# Designing an antibody Fv against TsaE

The target is the tRNA threonylcarbamoyladenosine biosynthesis protein TsaE from Alkalispirochaeta.

Target sequence: MIITLQGDLGAGKSVFARALGRALGVEEPMPSPTFSLVHEYQGRLPLLHIDLYRLSGEDEFDLLGLEEAMEGAATLVEWPERAPRLLEEAAVRVTITIASQAPHPHDQIRTITIE

Starting Fv, numbered sequentially along each chain: VH: EVKLVESGGGLVKPGGSLKLSCAASGFSSKYDTMSWVRQSPEKRLEWVAEVLLIGGITYYPDTVTGRFTISRDNAKNILYLEMSSLRSEDTAMYYCTRWGQDYSSGTLGQYWGQGTLVTVSA VL: DILLTQSPASLSASVGETVTITCRASENTGNVYAWYQQKQGKSPQLLVYNEDNLAEGVPSRFSGSGSDTQFSLKINTLQPEDFGTYYCQHFSGSTSTFGGGTKLEIK

Modelled complex:
């Protein structure tokens, strides 16, 4: 199962990832793996947390060789735009945006779209 | 316990070659990003090579492209930096670094070795 | 090439003060950056990544902020152990650049 997570930096993607992990029984905080690219967790099923920000495109994603690990796990992918096939293959696509019309810093509104 | 230990530094003449090693231990995941970062005598930091995950993708800055080669032996958990055509400006402390998951806490771990000194001098 | 300008190059402050160190990238290529502390004789250690995420074990008096081409490290209520040199690092896809460093001296 592939879940894609789109949104600009600071939009709340890490909060969503932590909530998803906890729903799957993952106790760890699940920070975005922007620099390490892949983190592994064990919940009710194995969970991969992947961040593709540093990749230039789908060719580099294919070179990472993650296909076998992804077959056995739920997979959360941040910055899926860097590997567009993942968007087509995703069972769930999540987009988080910040509403530009929020009146105060503590009242910023985030829109979560689940497809 | 996570450790990174560099070795292979030393004194070399301009135009010479050297191969650095970084032995990694205490890591339980093969999914990481490893790199070499150097610090000049003037204390400036420069990233000089990086390999993503299992070793399919490598990156270099223009300052070392064509002269330095990063590689990793995943079975031995050793990272290498092969340096050729060395110049005096390559004189630096060379650090091995790793971005990876810390399984004991589940958080991002970034680790640096203590470094190995490379001196390029006539 | 991305130029990364870090300021100030050196800074003196007293225990209990609040200081801010700034980095500016020559181009807006993304908001992926990190901050490091290096104590004399030691290797650098990660403090902050991706704006305001603190590395494991880093006290909450450290914080990061900024976007686009400018980002800052703030140290509230300086402690004696905060003495050292601070570096920023900016990532642009496959490459990264370090700032020139800021030497923080505690009076």
């Amino acid at each position: 199962m592939i879940i894609t997570l789109q949104g600009d930096l600071g939009a709340g993607k890490s909060v969503f990832a932590r909530a998803l992990g906890r729903a799957l029984g993952v106790e760890e905080p699940m920070p975005s793996p922007t620099f390490s690219l892949v983190h592994e967790y064990q919940g009710r099923l194995p969970l991969l947390h992947i961040d593709l920000y540093r990749l230039s495109g789908e060719d580099e994603f294919d070179l990472l060789g993650l296909e076998e690990a992804m077959e056995g796990a739920a997979t959360l992918v941040e910055w899926p735009e860097r590997a567009p096939r993942l968007l087509e293959e995703a069972a769930v696509r999540v987009t988080i945006t910040i509403a530009s019309q929020a009146p105060h810093p503590h009242d910023q509104i985030r829109t979560i779209t689940i497809e | 316990e996570v450790k990174l230990v560099e070795s292979g530094g030393g004194l070399v003449k301009p135009g010479g070659s050297l191969k650095l090693s970084c032995a990694a231990s205490g890591f339980s995941s093969k999914y990481d990003t490893m790199s070499w970062v150097r610090q000049s005598p003037e204390k400036r930091l420069e990233w000089v090579a990086e390999v993503l995950l299992i070793g399919g993708i490598t990156y270099y800055p223009d300052t070392v492209t064509g002269r330095f080669t990063i590689s990793r032996d995943n079975a031995k958990n050793i990272l290498y930096l092969e340096m050729s055509s060395l110049r005096s400006e390559d004189t630096a402390m060379y650090y091995c670094t790793r971005w990876g998951q810390d399984y004991s806490s589940g958080t991002l771990g970034q680790y640096w070795g203590q470094g190995t000194l490379v001196t390029v001098s006539a | 090439d991305i130029l990364l300008t870090q300021s100030p190059a050196s800074l003196s402050a007293s225990v209990g003060e609040t200081v801010t160190i700034t980095c500016r990238a020559s181009e807006n290529t993304g908001n992926v950056y990190a901050w490091y502390q290096q104590k004399q004789g030691k290797s650098p250690q990660l403090l902050v990544y991706n704006e305001d995420n603190l590395a494991e074990g880093v006290p909450s008096r450290f914080s990061g902020s900024g976007s686009d081409t400018q980002f800052s490290l703030k140290i509230n209520t300086l402690q004696p152990e905060d003495f050292g040199t601070y570096y920023c690092q900016h990532f642009s896809g496959s490459t990264s650049t370090f700032g020139g460093g800021t030497k923080l001296e505690i009076k």

All structures and binding outcomes here are computed predictions, and none came from an assay.

## CDR-H2 and CDR-L3

The first mutant was heavy L53->Q, in CDR-H2, where the leucine lay against target V38, L64 and L66. Its predicted binding was on par with that of the starting design, which was kept. The glutamine held on to only target L64, so the leucine's other hydrophobic contacts apparently counted for little.

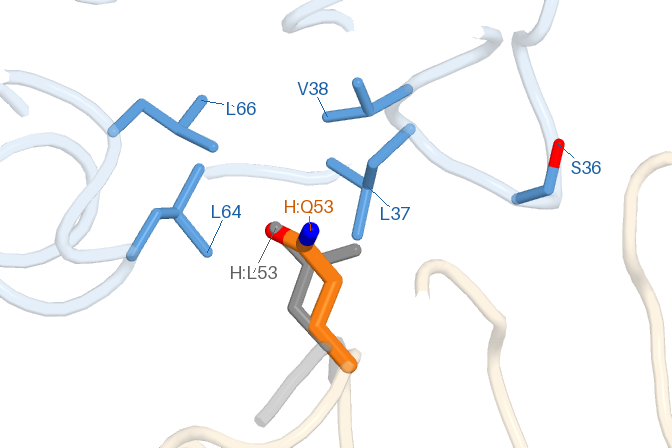
Heavy L53->Q beside target S36, L37, V38, L64 and L66, with the old side chain gray, the new one orange and target residues blue. Throughout, dashed lines are the polar contacts of just the one model drawn; the text follows the consensus of the predictions, so the two can differ.

Light S94->E changed a CDR-L3 serine that only grazed target R54. Introducing it decreased the predicted affinity, and it was dropped. The glutamate sat close to target E60, so repulsion between like charges may have contributed, as may the extra bulk.

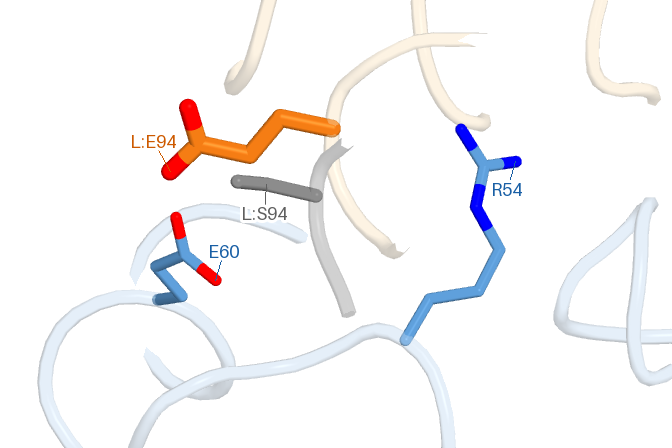
Light S94->E with target R54 and E60.

Next door, light G93->A replaced a glycine whose backbone hydrogen-bonded to target R54. Predicted affinity went up, and this became the best design so far. The alanine only brushed target Y53, R54, L55, S56 and R82, but the backbones of light S92 and T95 gained hydrogen bonds to target R54, and heavy L108 reached target F35. Alanine allows fewer backbone conformations than glycine, and it probably steadied the loop in a shape suited to the arginine.

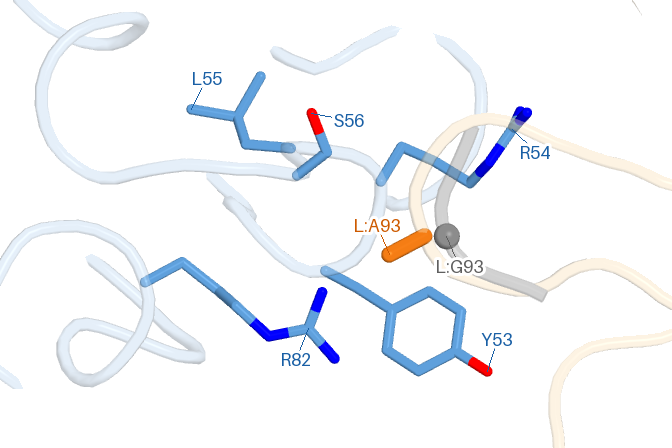
Light G93->A among target Y53, R54, L55, S56 and R82.

## Around target F35 and Y53

With light A93 carried forward, light F91->E removed a CDR-L3 ring that rested on target F35 and R54, at a position whose backbone hydrogen-bonded to target Y53. Modelled binding fell steeply. The glutamate still touched target F35 and R54 and even formed a salt bridge with the arginine, but the bond to Y53 disappeared and several heavy-chain contacts shifted. An ion pair was apparently poor compensation for a broad ring that could pack against both side chains.

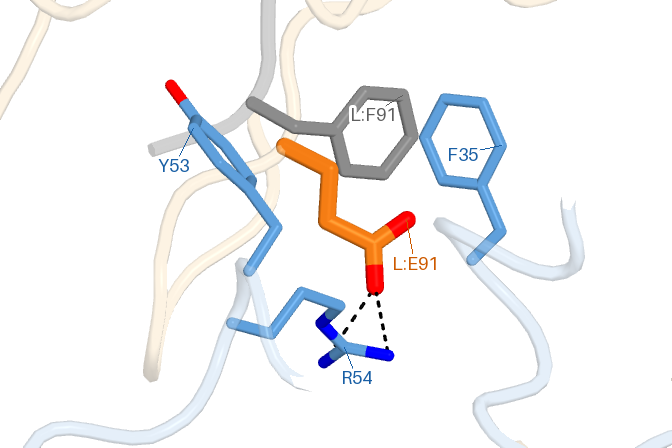
Light F91->E with target F35, Y53 and R54.

Heavy W99->Y altered the CDR-H3 tryptophan that also lay against target F35. By prediction, it left the binder holding the target less tightly than the best design so far. The tyrosine touched target F35 and S36, but light N50 lost its contact with F35 and light T95 its backbone bond to target R54. The larger indole may have done more to support the neighboring light-chain loops.

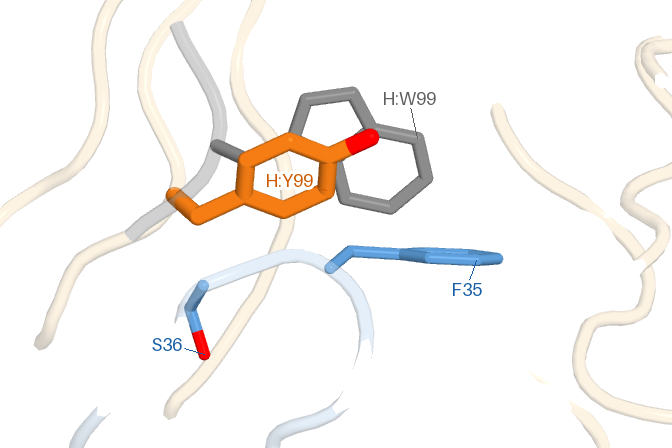
Heavy W99->Y with target F35 and S36.

In CDR-L1, light T29->I replaced a threonine whose backbone hydrogen-bonded to target Y53. This seemed to diminish the computed affinity greatly. The isoleucine made no lasting target contact, and across the interface heavy T33, Q101 and Y103 lost contacts with target F35, H39 and E40, respectively, although other heavy-chain contacts appeared. Since the original bond came from the main chain, the larger, nonpolar side chain probably acted indirectly, by disturbing the loop and the way the Fv sat.

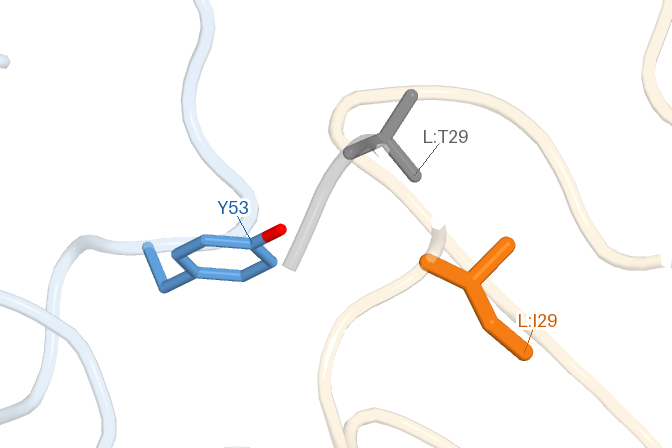
Light T29->I with target Y53.

## The light-chain rim

Light E51->M changed a CDR-L2 glutamate that was just within reach of target L9. The mutant's predicted binding was about equal to that of the best design so far, and it was not adopted. The methionine found no consistent partner, suggesting that this position was too peripheral for added hydrophobicity to matter.

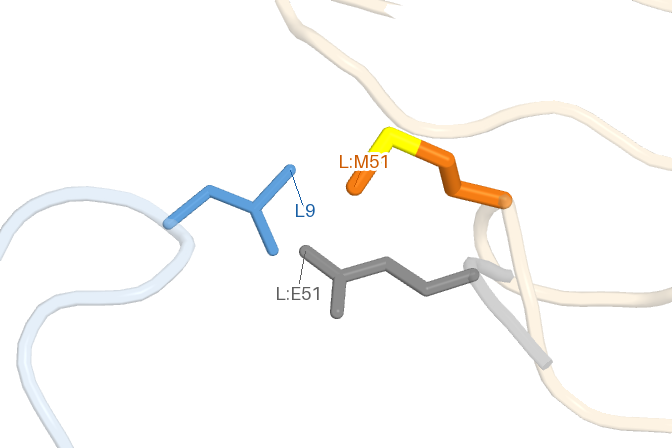
Light E51->M with target L9.

Light S94->L returned to the CDR-L3 serine, which in the light A93 background made a main-chain hydrogen bond with the backbone of target R54. The substitution lowered the predicted affinity. The leucine packed against target S56, but the bonds from light positions 94 and 95 to target R54 were gone, and heavy L108 traded target F35 for P31. Both a charged and a nonpolar replacement had now fared worse, so the loop probably needed a small residue here.

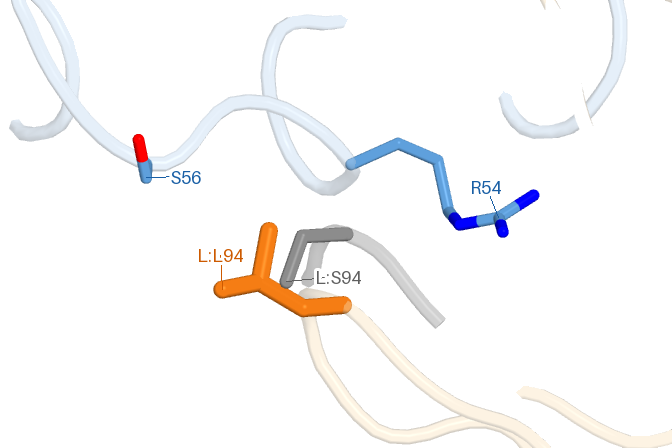
Light S94->L with target R54 and S56.

## The heavy chain along target S36 to E40

Heavy Y103->E replaced the CDR-H3 tyrosine that both lay against target E40 and hydrogen-bonded to it. Predicted affinity came out far below that of the best design so far. The glutamate had no stable contact with the target, and heavy Q101 let go of target H39 and the backbone of E40. Losing the ring and its hydroxyl probably loosened this part of the loop, and an acid offered to another acid may have added to the cost.

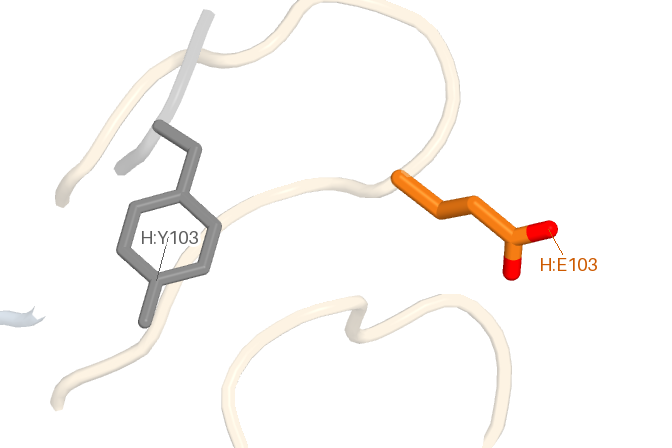
Heavy Y103->E, with the old binder laid onto the new pose and no target residue close enough to draw.

Heavy D32->R reversed the charge of a CDR-H1 residue that made only glancing contact with target S36. With this change, modelled binding dropped sharply. The complex could not be placed with confidence, so there were no reliable contacts to explain the result. The aspartate may have helped shape the loop, or the arginine may have lacked room.

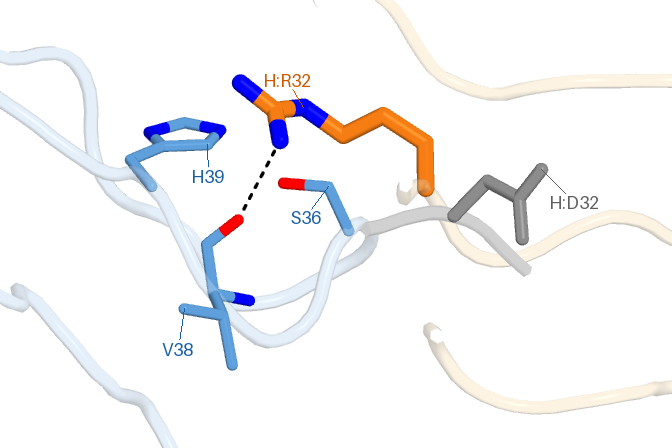
Heavy D32->R with target S36, V38 and H39.

Heavy L53->I revisited the leucine lying on target V38, L64 and L66. The prediction had the mutant binding about as tightly as the best design so far, so leucine stayed. The isoleucine touched target L37 and L64. All three residues tried here reached target L64 and performed similarly, which suggested a tolerant position.

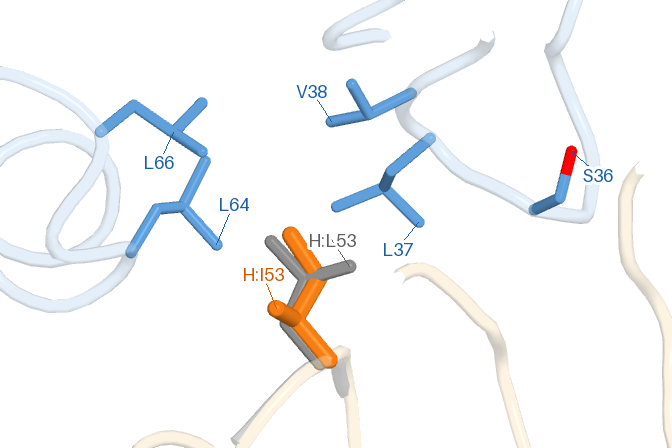
Heavy L53->I with target S36, L37, V38, L64 and L66.

Heavy Y103->L put an uncharged, aliphatic side chain in place of the tyrosine paired with target E40. It appeared to cut the predicted affinity severely. Like the glutamate, the leucine failed to engage the target, and heavy Q101 again lost its hold on target H39 and E40. Charge repulsion could not explain both results. The likelier common cause was the loss of tyrosine's combined packing and hydrogen bonding.

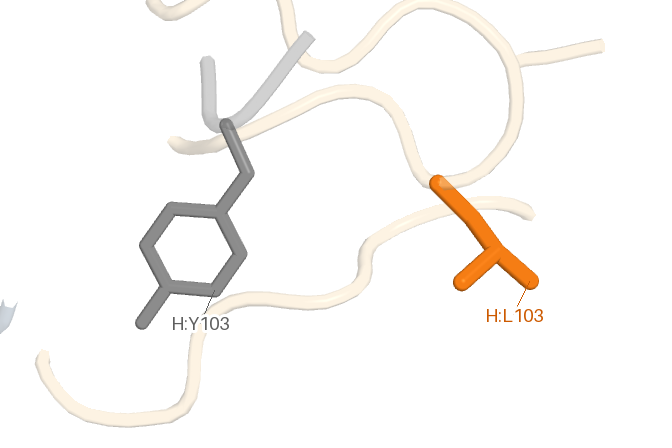
Heavy Y103->L, with the old binder superposed on the new pose and no target residue near enough to show.

## The light chain beside target Y53

Light F91->V shortened the side chain that packed against target F35 and R54, where the backbone bonded to target Y53. Predicted binding was much weaker than that of the best design so far. The valine kept both packing partners but, as with glutamate, the bond to target Y53 was lost, and heavy Y103 also lost its bond to target E40. Hydrophobicity alone was not enough, and the size and flat shape of the ring seemed to matter.

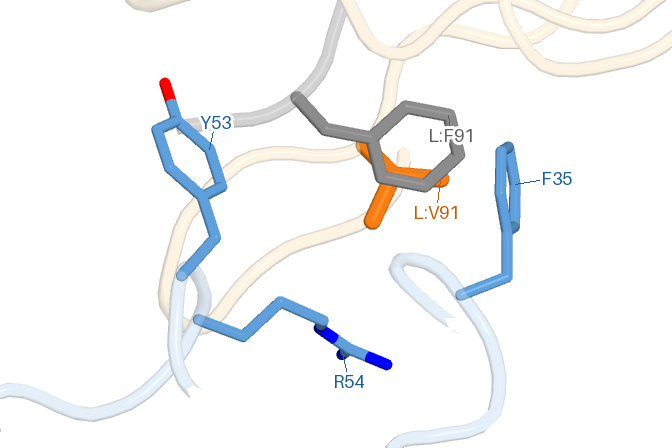
Light F91->V with target F35, Y53 and R54.

Light G30->Y added a side chain at a CDR-L1 glycine that had only skimmed target Y53. Introducing it increased the predicted affinity, making this the best design so far. The tyrosine packed against target Y53 and W79, probably covering aromatic surface that glycine had left unused.

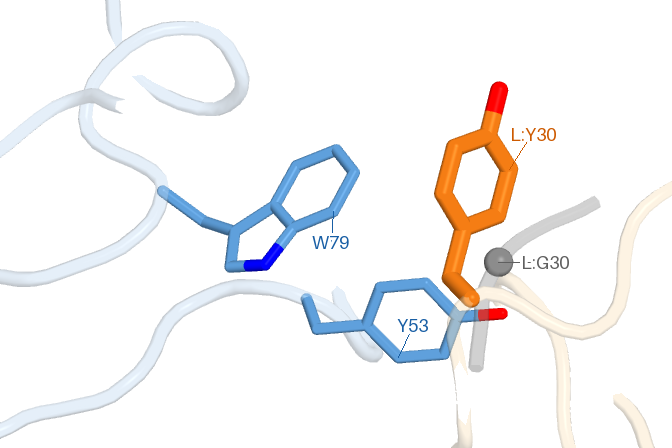
Light G30->Y with target Y53 and W79.

On that background, light Y30->F removed the hydroxyl from the ring lying against target Y53 and W79. Computed affinity stayed about level, and tyrosine was retained. Phenylalanine made the same contacts, so the earlier gain most likely came from the ring itself.

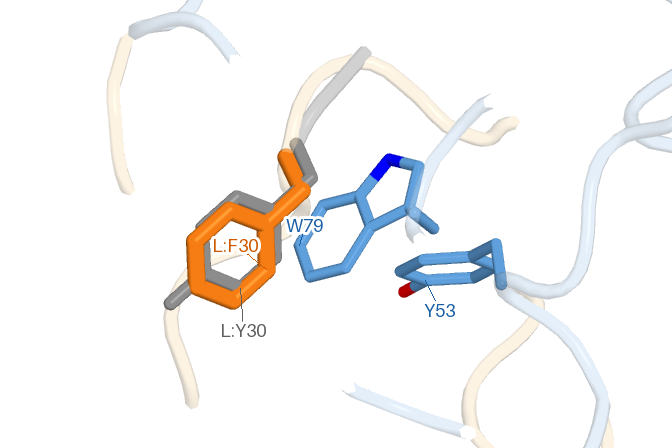
Light Y30->F with target Y53 and W79.

## The whole interface

The best design overall carried light G93->A + light G30->Y. It was predicted to bind far better than the starting Fv, with moderate confidence in the modelled interface.

Final sequence: VH: EVKLVESGGGLVKPGGSLKLSCAASGFSSKYDTMSWVRQSPEKRLEWVAEVLLIGGITYYPDTVTGRFTISRDNAKNILYLEMSSLRSEDTAMYYCTRWGQDYSSGTLGQYWGQGTLVTVSA VL: DILLTQSPASLSASVGETVTITCRASENTYNVYAWYQQKQGKSPQLLVYNEDNLAEGVPSRFSGSGSDTQFSLKINTLQPEDFGTYYCQHFSASTSTFGGGTKLEIK

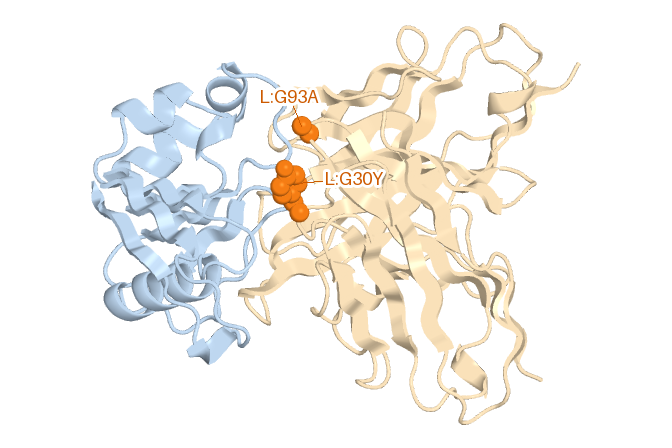
The final complex, with the target pale blue, the binder pale orange and the side chains that differ from the start as orange spheres.

The predictions favor aromatic side chains at four positions: phenylalanine at light 91 against target F35 and R54, tryptophan at heavy 99 against target F35, tyrosine at heavy 103, and tyrosine or phenylalanine at light 30 against target Y53 and W79. Heavy Y103 earned its place through the substitutions, although its contact with target E40 was not evident in the final model.

Around target R54, they favor small residues in CDR-L3, with light A93 and S94 in a loop that offers backbone hydrogen bonds to the arginine. Heavy E50 supplied a salt bridge to the same residue, while heavy Y31, L52, I57 and Y59 covered the nearby target strand and helices, but none of these four or heavy E50 was varied.

Heavy 53 and light 51 tolerated the changes tried. The predictions argue against giving up the rings at light 91 or heavy 103, shrinking heavy W99, enlarging light S94, or placing an acid near target E60. They also favor keeping light T29 and heavy D32, where substitutions were costly even though the original side chains had little direct contact with the target.